Interviewer: The target is a YopX protein domain-containing protein, with this sequence: MKIIFGYYDDEDFGLTAYPDILYSDKKKFDSSKEYKKEEEKIEGYRKFLITGIMEDFQYVEVLEDFLPEIKKVDTGKLKETEWDGQAFQHKINKKKVEFTHTIFGECEEYPKWSCKFDEYKKVLYGWDKFLKMPESLETKLEIEI

The starting minibinder is: NERLKEIFGGYRDQAEAARGILHVIFFVLGRRDPDDPEDAEIIEEFLDEIEEIVEDSDDLKEIHKAVKELAKEYR

Designer: Every structure and outcome here comes from computational prediction, and none from a binding measurement.

Interviewer: What does G30L do in the binder's second helix?

Designer: Predicted binding is weaker. The backbone of Gly30 hydrogen-bonds to the target's Gln86. Leucine trades that bond for packing against target Gln58, Tyr59 and Gln86, while binder Arg19 switches its salt bridge from target Glu109 to Glu55. The added bulk may shift how the helix sits.

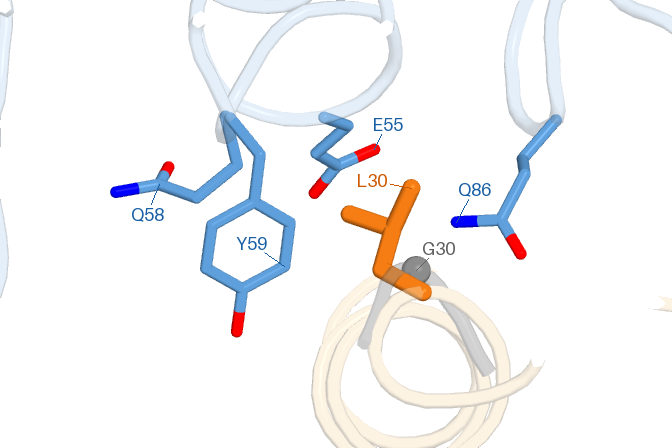
G30L is shown near target Gln58, Tyr59 and Gln86, with the old residue in gray, the new one in orange and the target's residues in blue. These views use one predicted model apiece and draw its polar contacts as dashes; the text goes by what most predictions agree on, which may be fewer bonds.

Interviewer: And with its neighbor changed too, as L29S+G30L?

Designer: That variant comes out behind the starting design. Ser29 hydrogen-bonds to target Gln86, which Leu29 only grazes. However, position 30 again loses its backbone bond, and binder Phe26 loses one to target Gln58. The new polar contact apparently cannot compensate.

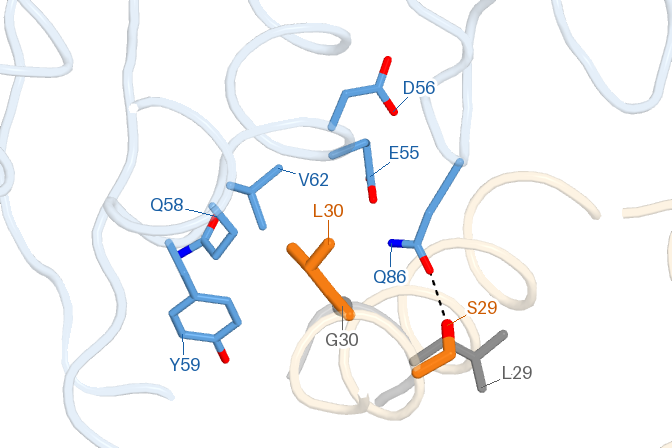
L29S+G30L appears beside target Gln58, Tyr59 and Gln86.

Interviewer: What about a more polar replacement, G30H?

Designer: Predicted affinity is lower, so the starting design remains the parent. Histidine rests against target Gln58 and Tyr59, without the backbone bond to Gln86. Since leucine also falls behind, size or the loss of glycine's flexibility seems more important than polarity.

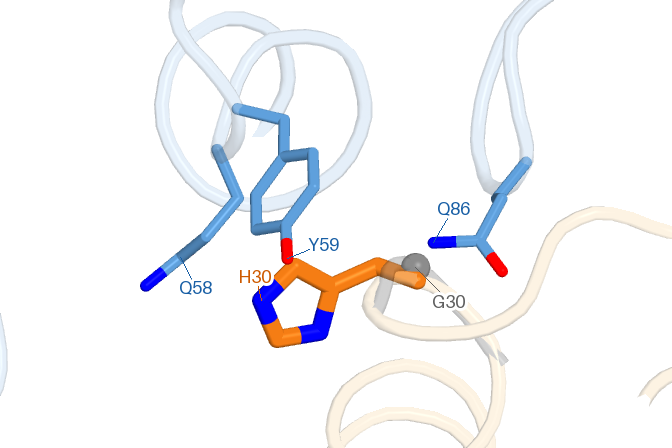
G30H is drawn with target Gln58, Tyr59 and Gln86.

Interviewer: How does R19A fare, earlier in that helix?

Designer: It is predicted to improve binding and becomes the parent. Arg19 forms a salt bridge with target Glu109 but also lies near the target's positive Lys47. Alanine gives up both interactions and tucks against target Tyr110. Relief from repulsion or crowding probably outweighs the lost bridge.

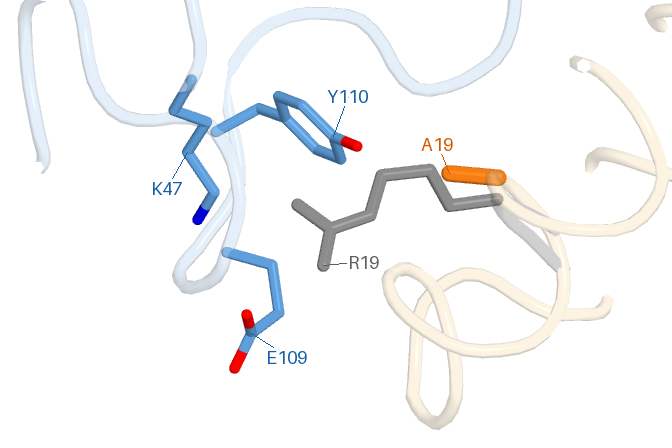
R19A is shown among target Lys47, Glu109 and Tyr110.

Interviewer: What happens with R12K, in the loop before that helix?

Designer: Predicted binding is essentially unchanged, and the parent stays. Arg12 hydrogen-bonds to the target backbone at Phe104 and Glu106. Lysine keeps the bond and packing at Phe104, drops the Glu106 bond and adds contact with target Cys107, apparently an even exchange.

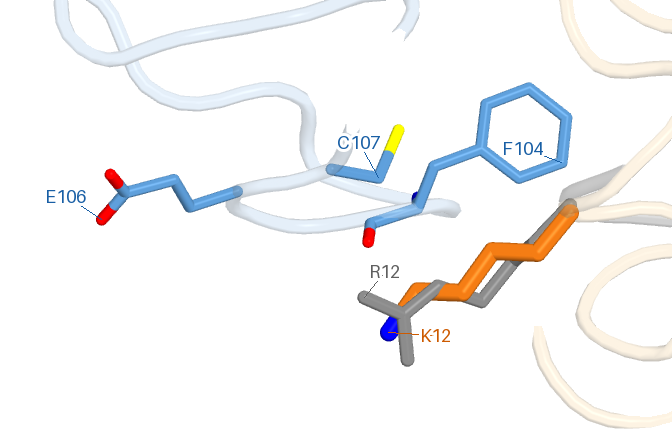
R12K appears with target Phe104, Glu106 and Cys107.

Interviewer: And I25V+F27M, both in the second helix?

Designer: The pair comes out ahead and is carried forward. Neither residue at position 25 makes a lasting target contact. Phe27 lies against target Phe13 and Thr16, whereas methionine keeps only Phe13. A flexible hydrophobic chain might fit that ring better, but the contacts don't explain the gain, and neither replacement can be credited alone.

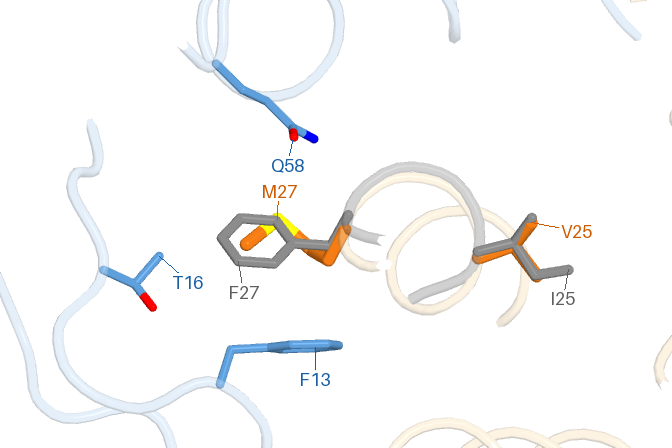
I25V+F27M is drawn with target Phe13, Thr16 and Gln58.

Interviewer: What does D13I+L29Y give?

Designer: Much weaker predicted binding. Before and after, binder loop position 13 only brushes target Glu109, and helix position 29 only brushes target Gln86. Binder Gly30 gains a backbone bond to target Tyr59, while binder Phe26 loses one to target Gln86. These small shifts hardly account for so large a drop.

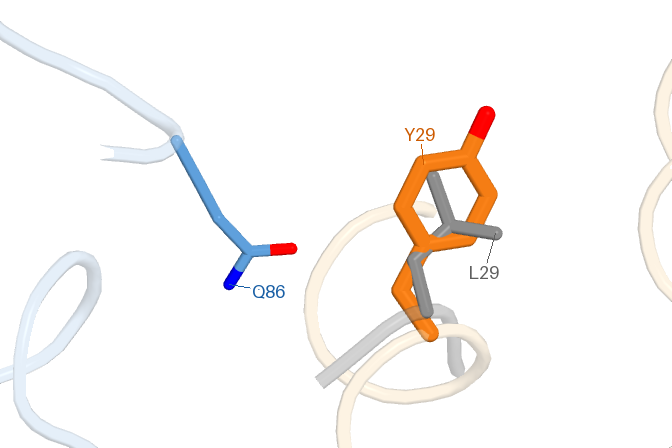
L29Y is shown beside target Gln86.

Interviewer: How about R75L, at the binder's C-terminus?

Designer: Predicted affinity is higher, making this the new parent. Arginine hydrogen-bonds to the backbone of target Asp12, while leucine settles against target Phe13. Binder Lys68 also gains contact with that ring as binder Val28 loses it, and binder Lys72 meets target Asp12. Covering the aromatic ring with a nonpolar side chain is plausibly worth more than the old bond.

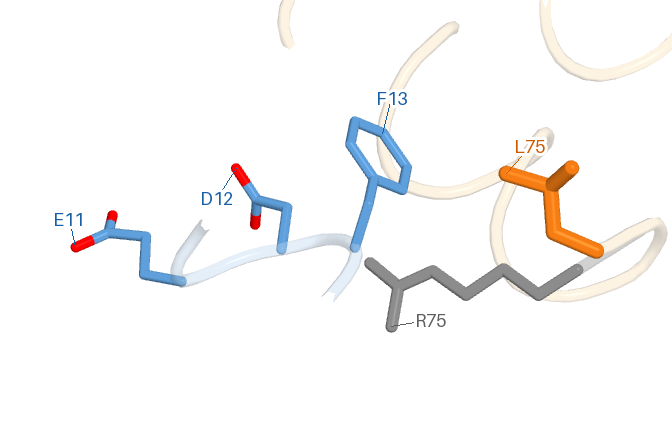
R75L appears with target Glu11, Asp12 and Phe13.

Interviewer: What about E16K+F26L in the second helix?

Designer: This variant falls far behind in the prediction. Glu16 has a salt bridge to target Lys47 and a backbone bond to target Glu109, and lysine loses both. Leu26 retains phenylalanine's packing partners but loses the backbone bond to target Gln86. The charge reversal, the missing ring or both could be responsible.

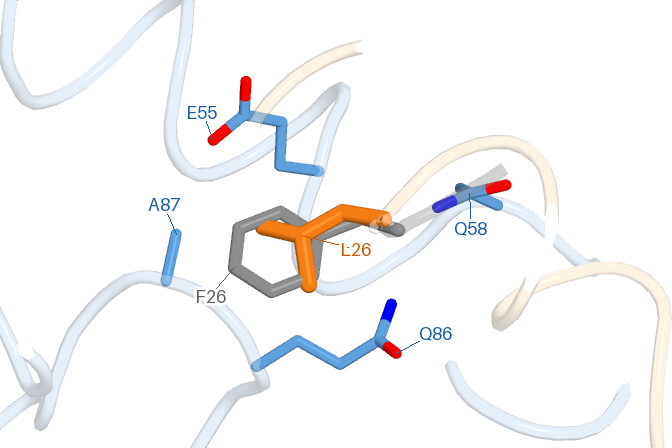
F26L is drawn with target Glu55, Gln58, Gln86 and Ala87.

Interviewer: And Q14E+K68R?

Designer: It comes out about level with the parent, which is retained. Loop position 14 scarcely reaches target Glu109 either way. In the fourth helix, Arg68 keeps lysine's salt bridge to target Asp12 and adds one to target Asp10. Extra salt bridges often bring little when water competes for the charges, which may apply here.

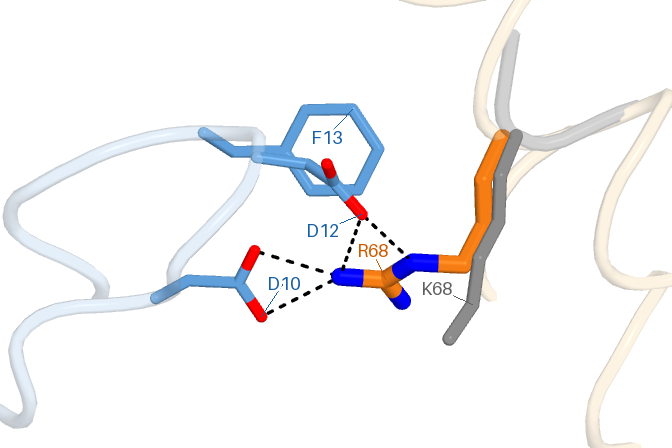
K68R is shown with target Asp10, Asp12 and Phe13.

Interviewer: What is the effect of E16R+K72Y?

Designer: It is predicted to impair binding. Arg16 pairs with target Glu109, but faces a like charge at target Lys47, formerly a salt-bridge partner. In the fourth helix, Tyr72 replaces a salt bridge to target Asp12 with a hydrogen bond. Both variants with a positive residue at 16 do worse, suggesting glutamate suits that spot, though neither isolates it.

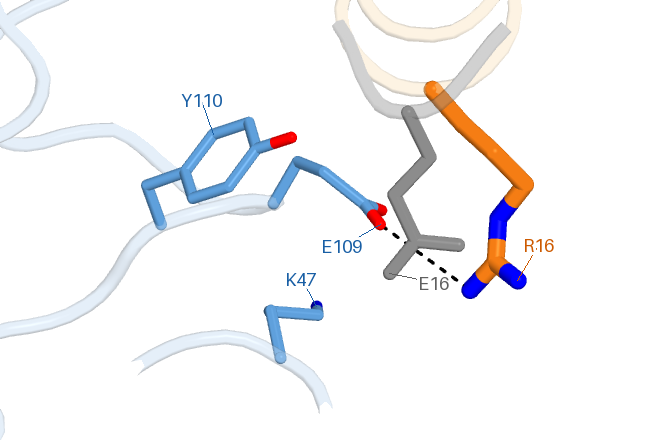
E16R appears among target Lys47, Glu109 and Tyr110.

Interviewer: How does F8L+G9V do in the first helix?

Designer: Predicted affinity is far lower. The original residues only skim target Ile103 and Phe104, and the variant cannot be placed reliably on the target, so its contacts are unknown. The replacements may disturb the binder's own fold.

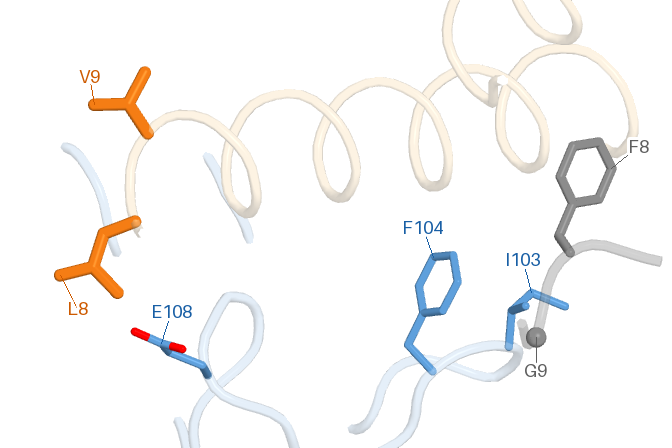
F8L+G9V is overlaid on the parent's pose, with target Ile103, Phe104 and Glu108.

Interviewer: And V24I+F26W, back in the second helix?

Designer: The pair comes out behind. Position 24 keeps its contact with target Phe13. Trp26 preserves phenylalanine's contacts and also reaches target Ile103. Elsewhere, binder Asn1 gains contacts, while binder Ala71 leaves target Phe13. Larger side chains might alter the fit, but the contacts offer no clear cause.

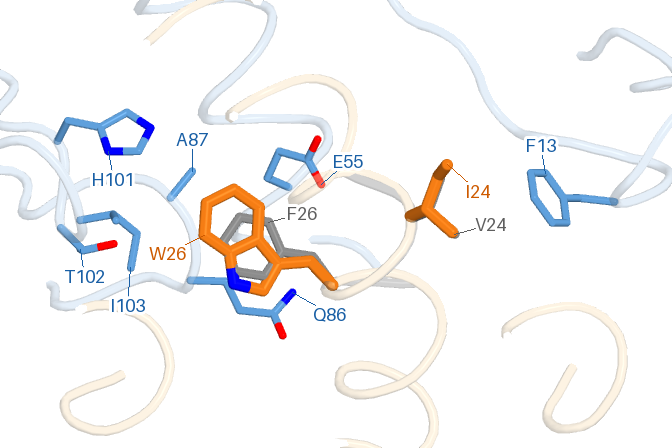
V24I+F26W is drawn with target Phe13, Glu55, Gln86, Ala87 and Ile103.

Interviewer: What does N1K do at the N-terminus?

Designer: Predicted binding is much weaker. Asn1 hardly meets target Ile103, whereas lysine forms a salt bridge with target Asp84, bonds to the target backbone at Asp84 and Gly85, and lies against its Gln86 and Thr102. These gains leave the drop unexplained, and show that more contacts need not mean a better prediction.

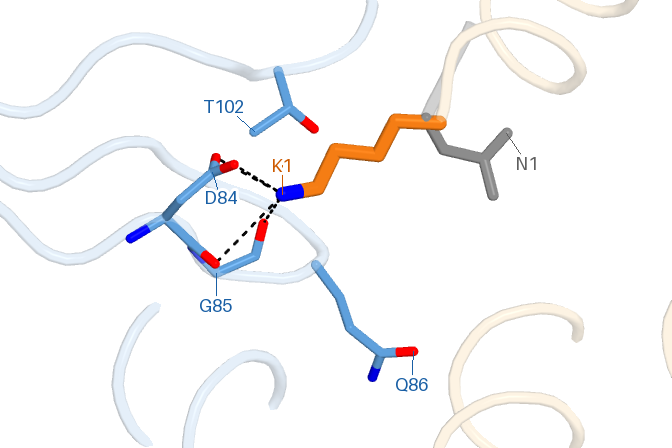
N1K is shown with target Asp84, Gly85, Gln86 and Thr102.

Interviewer: What about R12E+H23R?

Designer: Predicted affinity hardly moves, so the parent stands. Glu12 loses arginine's bonds to the target backbone and touches target Cys107 instead. In the second helix, Arg23 still lies against target Met54 and Glu55, without histidine's hydrogen bond to Glu55. Those bonds may be dispensable, or the replacements may offset each other.

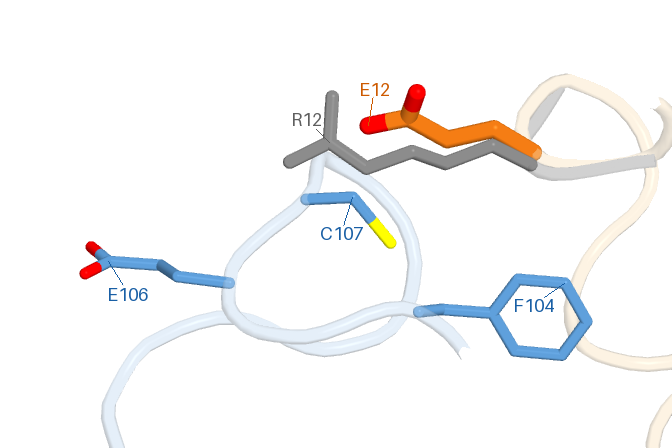
R12E appears beside target Phe104, Glu106 and Cys107.

Interviewer: And F8Y, in the first helix?

Designer: It is predicted to impair binding severely. Like phenylalanine, tyrosine only grazes target Ile103 and Phe104. Binder Ala19 loses its packing against target Tyr110, while binder Ala15 gains packing against target Glu109. That does little to explain so large a loss. The added hydroxyl may be hard to accommodate within the binder's fold, and a structural role for Phe8 would also fit the F8L+G9V result.

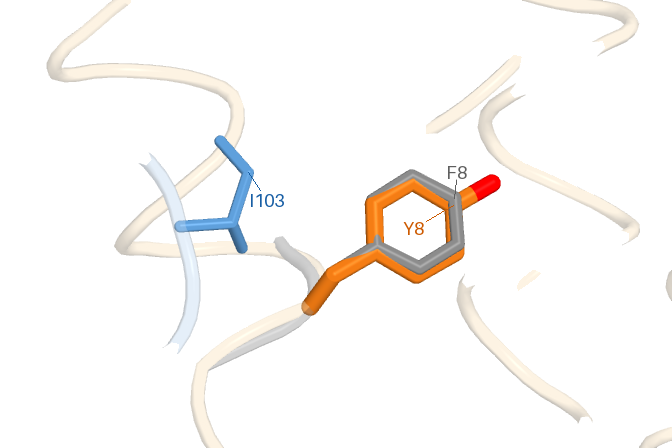
F8Y is drawn next to target Ile103.

Interviewer: How does G30Y fare?

Designer: It lowers predicted affinity. In this parent, Gly30 makes only glancing contact with the target. Tyrosine leans on target Gln58 and Tyr59, but binder Phe26 loses its packing with target Glu55 and its backbone bond to target Gln58. As with leucine and histidine, bulk here seems to unsettle the way the helix lies on the target.

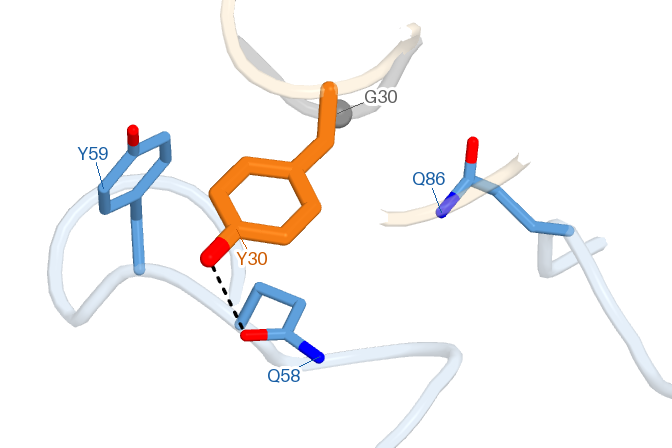
G30Y is shown with target Gln58, Tyr59 and Gln86.

Interviewer: What does A19F do in the same helix?

Designer: Predicted binding is weaker than the parent's. Alanine sits against target Tyr110, whereas phenylalanine leaves that ring and reaches target Thr51, Glu55, Ala87 and His101. Alanine comes out ahead of both a long charged side chain and a large neutral one, which suggests that small size matters here, beyond the removal of a charge.

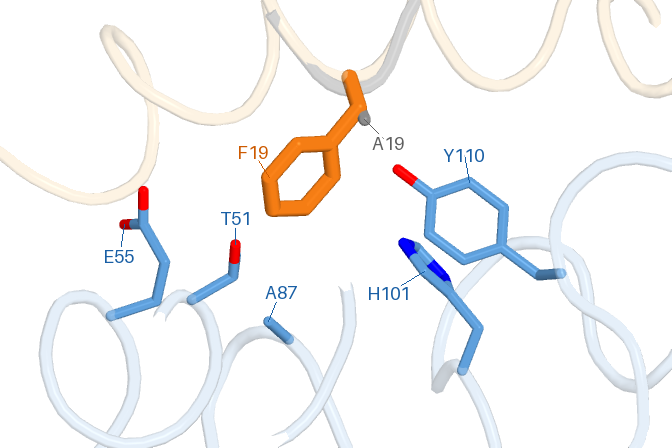
A19F appears among target Thr51, Glu55, Ala87, His101 and Tyr110.

Interviewer: And A15F, at the start of that helix?

Designer: That variant comes out far behind in the prediction. Ala15 nestles against target Phe104 and Tyr110, and its backbone hydrogen-bonds to target Glu109. Phenylalanine extends the packing to target Cys107 and Glu109 but loses that bond. Binder Glu16 also loses its salt bridge to target Lys47, and binder Arg12 its bond to the backbone of target Glu106. The ring is probably too large for the space and displaces its neighbors.

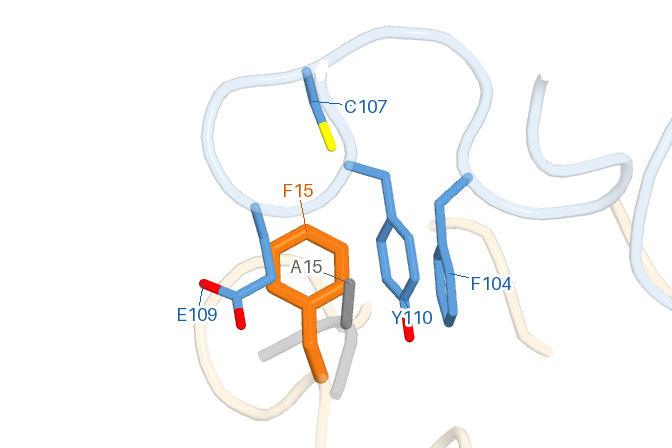
A15F is drawn with target Phe104, Cys107, Glu109 and Tyr110.

Interviewer: Which design is best overall?

Designer: The one carrying R19A+I25V+F27M+R75L. Its predicted binding is far stronger than the starting design's, and its interface is modelled with confidence. Its sequence is: NERLKEIFGGYRDQAEAAAGILHVVFMVLGRRDPDDPEDAEIIEEFLDEIEEIVEDSDDLKEIHKAVKELAKEYL

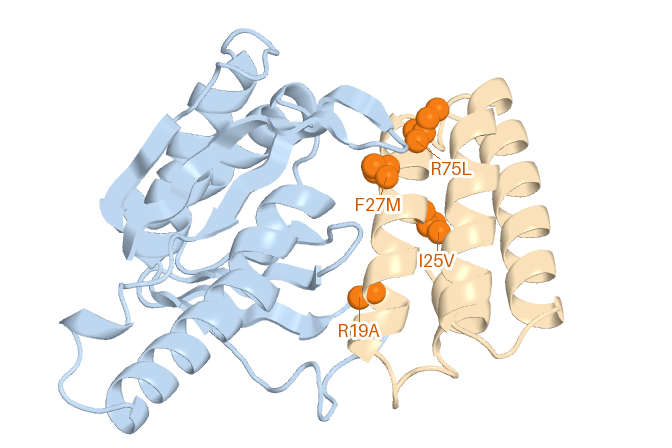
The whole final complex is shown with the target in pale blue, the binder in pale orange and the side chains that differ from the start as orange spheres.

Interviewer: What does this target want from a binder?

Designer: The predictions favor an interface built around the binder's second helix, with small side chains where it runs close to the target. That means alanine at 15 and 19 against target Tyr110, and glycine at 30 beside target Gln58, Tyr59 and Gln86. Larger nonpolar residues lie between them: binder Leu22 covers target Ile103 and Phe104, and binder Phe26 rests on target Glu55, Gln86 and Ala87. Phenylalanine appears preferable to leucine or tryptophan at 26, though neither is tried alone.

They also favor nonpolar cover for target Phe13, supplied by binder Val24, Met27, Ala71 and Leu75, with the clearest evidence for Leu75. Around these patches, the best design keeps complementary charges, with binder Glu16 facing target Lys47, and binder Lys68 and Lys72 facing target Asp12. Binder position 12 seems more tolerant.

The predictions argue against bulk at binder positions 15, 19 and 30, against lysine at 1 and, less certainly, against a positive charge at 16. They also favor keeping binder Phe8, even though it hardly meets the target.